# A minibinder for a Curtobacterium LppA-like lipoprotein

The surface this binder covers on its target, an LppA-like lipoprotein from Curtobacterium, is a spread of β-strands bordered by loops. All structures and outcomes here are a structural model's predictions, plausible but untested.

Target: MTPEEAQRDALTLLDQTTASADLDWSSPGEPVSKECPKGVRYQYMVHAPVTSKQAELADSLSEFWRSRGLEVERSQQDFGSKYGRVYGATAKADGNAGAAFEITNGNALVSVNSQCVAGSPDDE

Starting binder, 67 residues: MKRKKKYFVVFIPNPGAPALDENGFPRRAVFMVREDRTDEALDFAELLLKRGLDFEVEEVEFLENVN

The two are predicted to dock like this:
Amino acid sequence: MTPEEAQRDALTLLDQTTASADLDWSSPGEPVSKECPKGVRYQYMVHAPVTSKQAELADSLSEFWRSRGLEVERSQQDFGSKYGRVYGATAKADGNAGAAFEITNGNALVSVNSQCVAGSPDDE
Amino acid sequence: MKRKKKYFVVFIPNPGAPALDENGFPRRAVFMVREDRTDEALDFAELLLKRGLDFEVEEVEFLENVN
């Protein structure tokens, strides 16, 4: 898998994820390149405002990732009345891009990491 | 038309597991605000300090539609 294929694969998962939820998602920009054992991976992150039904959104995104065969691990943390509850999940499968969401009071954040591939950030 | 917008995002260690695999997520976002709302980011960081939680604050850019 080339760096370009890894980036496209990650962006495909991200696009599918955001398409599963009718929110005002930002557009993915340039990835952040991260070192990993085989060389480099690419991270994309987007966000959208969320004003209500955060728990429902978390369930919906998790079900979407499970329907794609990803292993989903849920979590949540409570930060009191002012900041509310944060709903989170990670989704992974061997040989695939990984994904995560965090739904805060006011925002949903979605990240994808490409597979680790041979190369370096400079080969972009 | 799209514009770059900067936010402060506050991350904590991922409570589920260290992200040891090749596509893992070692940290989780728990708070975000526009970068010009520094006082809200500091207030949230103060909450984390009182709870004894490790955290990182990072400036993140997003590409947003504007109309």

Each mutant carries swaps in the binder and is compared with the reference, the best design so far.

## The strand face and aromatic loop

Binder Phe44 rests on target Phe79 and Tyr83, while binder Phe62 covers target Ser26, Met45, Val46 and His47. Is F44L+F62S predicted to engage the target more strongly?

Result: No, far less strongly. No reliable placement emerges. Losing aromatic surface may be responsible, but the swaps cannot be separated.

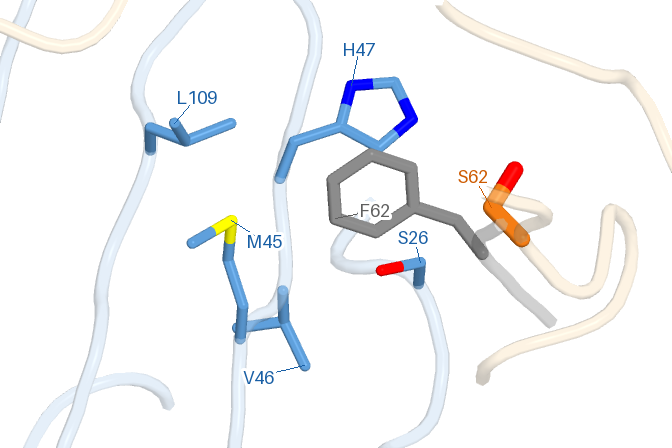
F62S overlaid on the reference pose near target Met45 and His47, with the old side chain gray, the new orange and target residues blue. Dashes in these pictures mark polar contacts in a single prediction; the discussion ignores those that don't recur across predictions.

Binder Ile12, in the first strand, grazes target Gln77. Is predicted binding worse or better with I12L?

Result: Neither; about unchanged. Leucine reaches target Phe79, and binder Glu22 gains a salt bridge to target Lys92, without evident benefit. The reference stays.

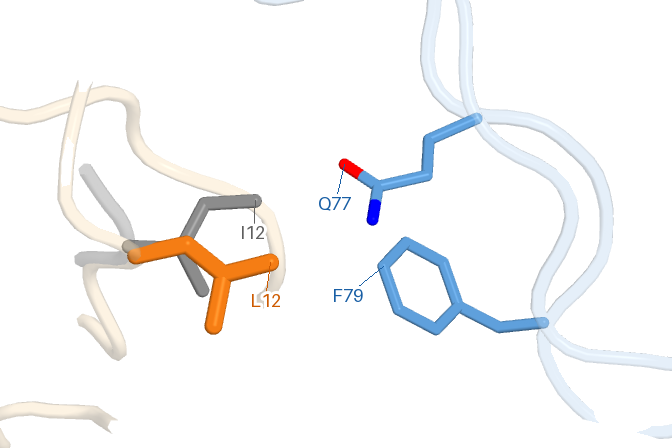
I12L beside target Gln77 and Phe79.

Is F62N, replacing only the binder's ring over target Met45 and His47, expected to be deleterious to binding?

Result: Yes, severely. Asparagine still meets target Ser26 and His47 and hydrogen-bonds to the Met45 backbone, apparently a poor substitute for broad nonpolar contact.

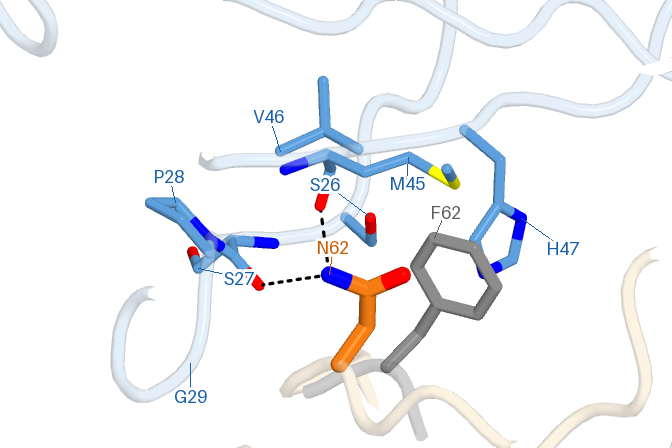
F62N among target Ser26, Met45, Val46 and His47.

## The first helix and neighbouring contacts

In the binder's first helix, Asp21 brushes target Arg41, while Asn23 touches target Gly98 and hydrogen-bonds to the Asn96 backbone. Is D21N+N23M favourable or unfavourable for modelled binding?

Result: Favourable, and this becomes the reference. Asn21 has no lasting partner. Met23 lies against target Lys92 and Asn96, its backbone hydrogen-bonding to Arg41 and Asn113. Binder Leu20 also reaches target Thr90, though some contacts elsewhere lapse. The helix may sit better, but neither swap can be credited alone.

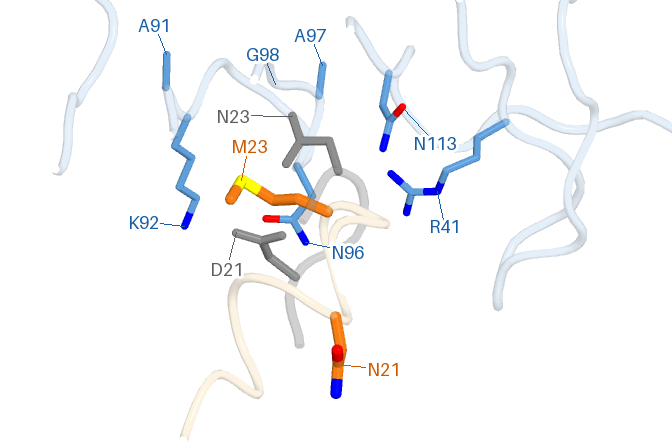
D21N+N23M near target Arg41, Lys92, Asn96 and Asn113.

Binder Ala29, in the second strand, sits against target Glu102. Should A29H let the binder engage more strongly?

Result: No, far less strongly in the prediction. Histidine hydrogen-bonds to target Glu102 and Asn107 and touches Thr104 and Leu109. These additions do not explain the decline; perhaps burying a bulky polar ring costs more than it returns.

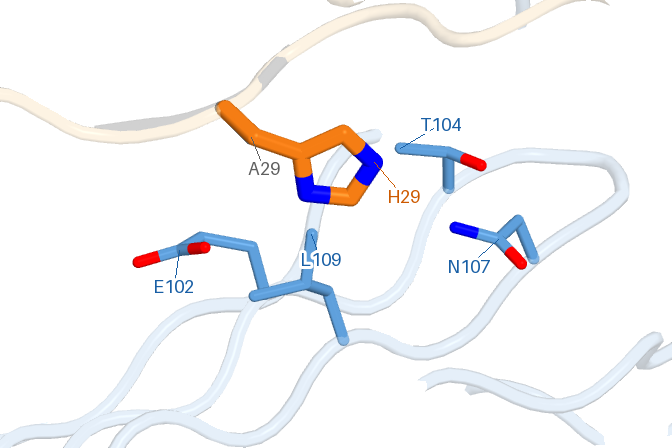
A29H among target Glu102, Thr104, Asn107 and Leu109.

Binder Glu22 hydrogen-bonds through its backbone to target Arg41. Is computed binding worse or better with E22R?

Result: Better, and E22R joins D21N+N23M in the reference. The backbone bond persists, while binder Tyr7 loses a hydrogen bond to target His47. The contacts leave this improvement unexplained.

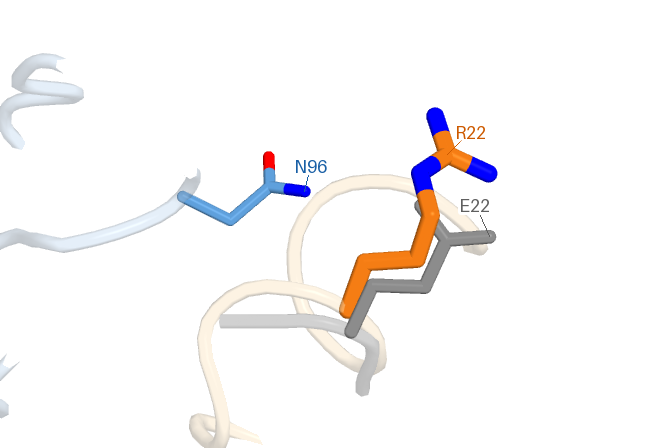
E22R near target Asn96.

## The binder's loop and strands

Binder Phe25 extends from a loop over target Gly98, Ala99, Ala100 and Asn113. Is F25A predicted to be deleterious?

Result: Yes, severely. Alanine keeps no lasting contact, the binder shifts, and its Arg22 and Met23 lose their backbone bonds to target Arg41. Small target residues offer a flat floor, where the ring probably anchors the neighbouring helix.

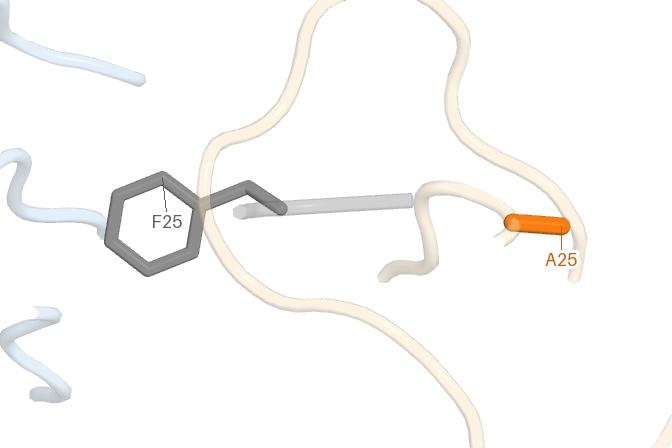
F25A, with the old binder overlaid on the new pose and no target residue near enough to draw.

Binder Phe62 covers target Met45 and its neighbours, while binder Asn65 skims target Asp24 and Trp25. Is F62D+N65G favourable or unfavourable for predicted binding?

Result: Very unfavourable. Aspartate keeps only target His47, with a hydrogen bond; glycine has no lasting partner, and binder Lys2 leaves target Ser27. This echoes F62N, though glycine may contribute.

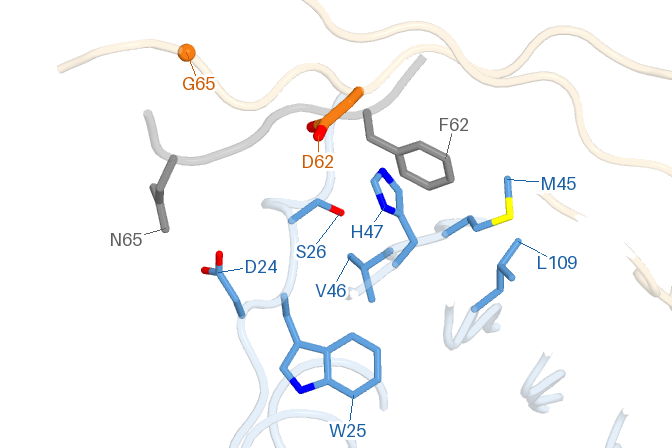
F62D+N65G near target Asp24, Trp25, Met45 and His47.

Binder Phe25 occupies the flat patch around target Ala99, and binder Glu64 hydrogen-bonds to target His47. Is F25V+E64L expected to engage more strongly?

Result: No, far less strongly. Valine only grazes target Asn113, while leucine meets target Ser26 and His47 without the hydrogen bond. Valine is probably too short, though either swap could matter.

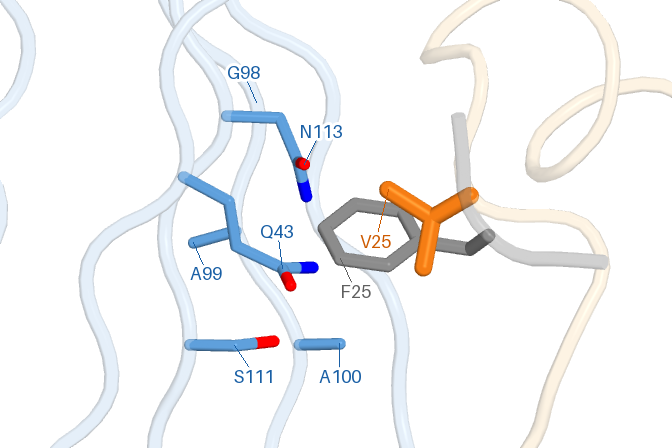
F25V by target Gly98, Ala99, Ala100 and Asn113.

Binder Phe31 leans on target Tyr83, and binder Phe62 on the patch around target Val46. Is modelled binding worse or better with F31K+F62G?

Result: Much worse. The binder sits differently, with Lys31 forming a salt bridge to target Glu102 and Gly62 skimming target Asp78 and Phe79. Removing both rings plausibly unseats the original arrangement.

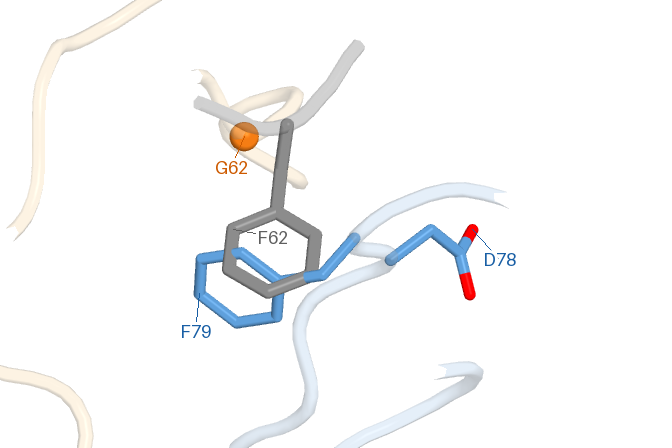
F62G near target Asp78 and Phe79, with the old binder overlaid on the new pose.

## The second helix and the flanking patches

Binder Met32 touches target His47, Asn107 and Leu109. Binder Arg51 lies along target Phe79 and hydrogen-bonds to the Asp78 backbone. Is M32E+R51T predicted to be deleterious?

Result: Yes, severely. The model cannot place the binder with confidence. Charge against target Leu109, shorter reach at binder position 51, or both could be responsible.

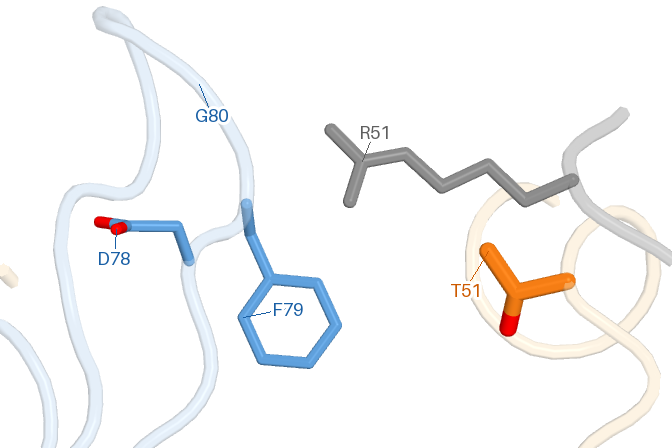
R51T overlaid on the reference pose by target Asp78, Phe79 and Gly80.

Binder Phe25 covers target Gly98 through Ala100, and binder Leu48 touches target Phe79. Is F25Y+L48F favourable or unfavourable for computed binding?

Result: Very unfavourable. Both positions keep their partners, and tyrosine adds hydrogen bonds to target Gly98, Ala99 and Asn113. However, binder Met23 and Gly24 lose backbone bonds to target Arg41 and Asn113, respectively. The hydroxyl may disturb the loop, or the larger Phe48 may fit poorly.

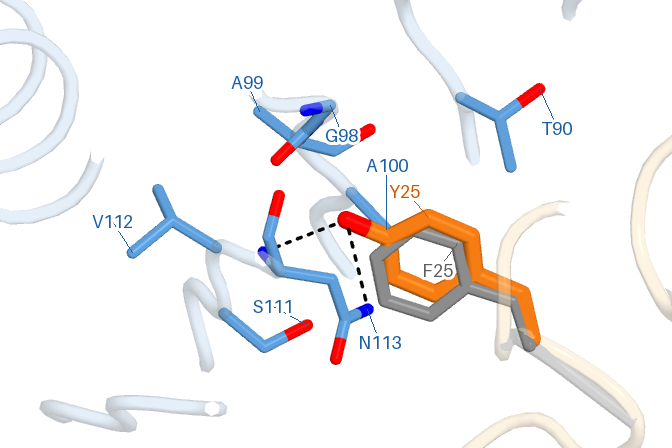
F25Y against target Gly98, Ala99, Ala100 and Asn113.

Binder Phe62 spans target Ser26 and Met45 through His47. Should F62T let the binder engage more strongly?

Result: No, far less strongly in the model. Threonine touches and hydrogen-bonds to target His47 but loses the rest. As with asparagine, a polar bond seems unable to replace the ring's coverage.

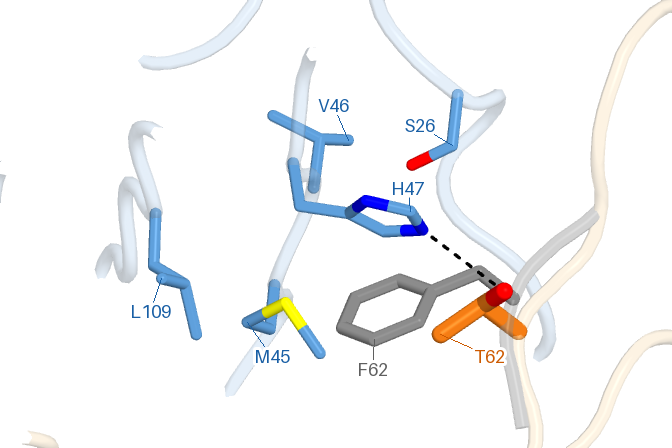
F62T near target Ser26, Met45, Val46 and His47.

Binder Arg51 reaches from the second helix to target Asp78 and Phe79. Is predicted binding worse or better with R51V?

Result: Much worse. Valine holds neither partner, and new salt bridges elsewhere do not compensate. Arginine probably suits this loop because its long chain can lie along the ring while its tip bonds to the backbone.

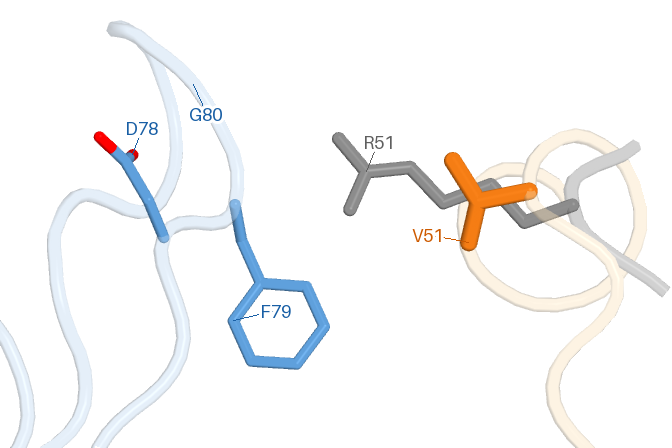
R51V beside target Asp78, Phe79 and Gly80.

Binder Leu47 contacts target Phe79 and Tyr83, while binder Leu63 touches target Ser27 and pairs with its backbone. Is L47K+L63R expected to be deleterious to binding?

Result: Yes, clearly, though not drastically. Lysine keeps target Tyr83 but loses Phe79. Arginine preserves the backbone pairing while its side chain moves to target Gly29. Either lost leucine contact could explain the decline.

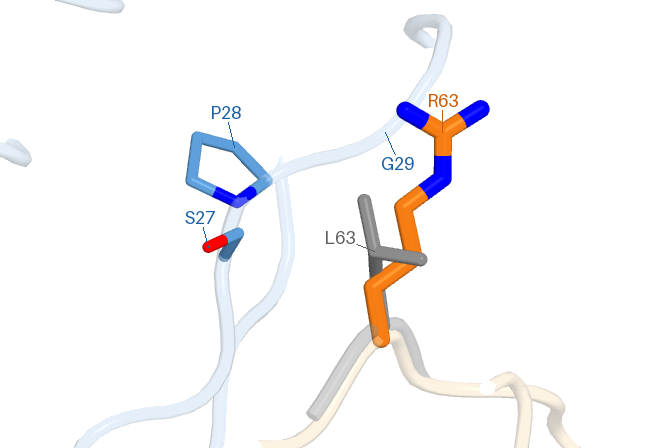
L63R near target Ser27, Pro28 and Gly29.

Binder Phe62 and Glu64 both meet target His47, through packing and hydrogen bonding respectively. Is F62Q+E64T favourable or unfavourable for modelled binding?

Result: Very unfavourable. No dependable complex is predicted. This fits the other Phe62 replacements, although E64T's share is unknown.

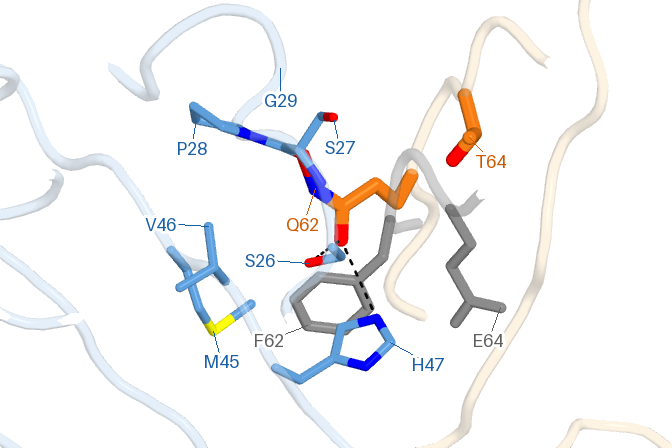
F62Q+E64T near target Ser26, Met45, Val46 and His47.

Binder Phe25 lies over target Ala99 and its neighbours, and binder Leu48 against target Phe79. Is F25N+L48Y predicted to engage more strongly?

Result: No, far less strongly. The binder's position becomes uncertain. Losing the ring at 25 could suffice, as F25A suggests, but Tyr48 may contribute.

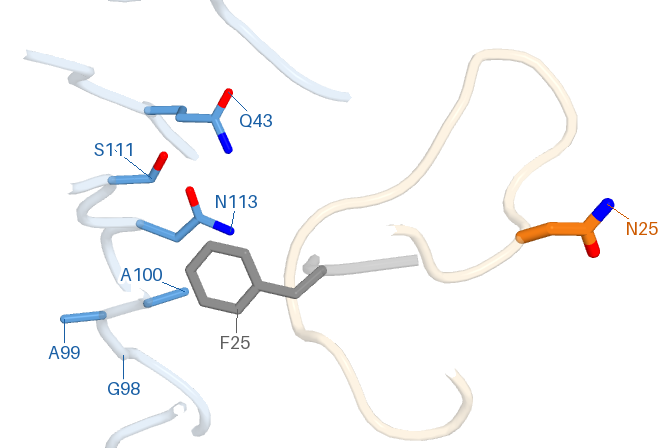
F25N overlaid on the reference pose near target Gly98, Ala99, Ala100 and Asn113.

## What the target wants

The best design carries D21N+E22R+N23M and has a confidently modelled interface, predicted to bind better than the start.

Its sequence: MKRKKKYFVVFIPNPGAPALNRMGFPRRAVFMVREDRTDEALDFAELLLKRGLDFEVEEVEFLENVN

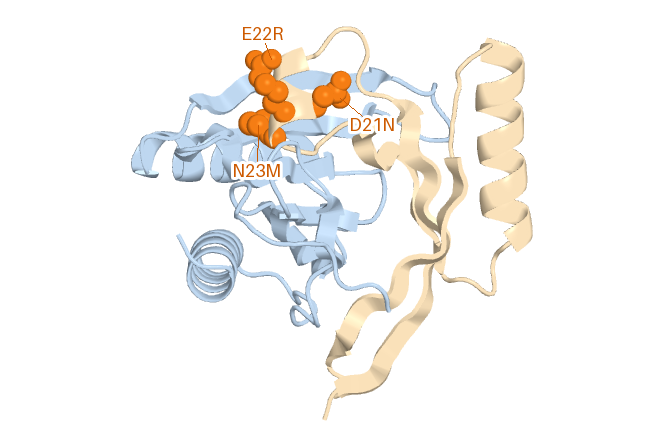
The whole complex, target pale blue and binder pale orange, with side chains changed from the start as orange spheres.

The predictions favour phenylalanine at binder position 25, over target Gly98 through Ala100, and at 62, over target Ser26 and Met45 through His47. Around target Phe79 they favour the long reach of binder Arg51. Nonpolar binder Phe31, Phe44, Leu47 and Leu48 at that loop, and Met32 by target Leu109, also seem worth keeping, though each was changed only alongside another swap.

They also favour a small residue at binder position 29, and Asn21, Arg22 and Met23 in the first helix, with backbone bonds to target Arg41 and Asn113. They argue against trading the anchoring rings for small or polar side chains, shortening Arg51, or assuming that extra hydrogen bonds and salt bridges will repay a poorer fit.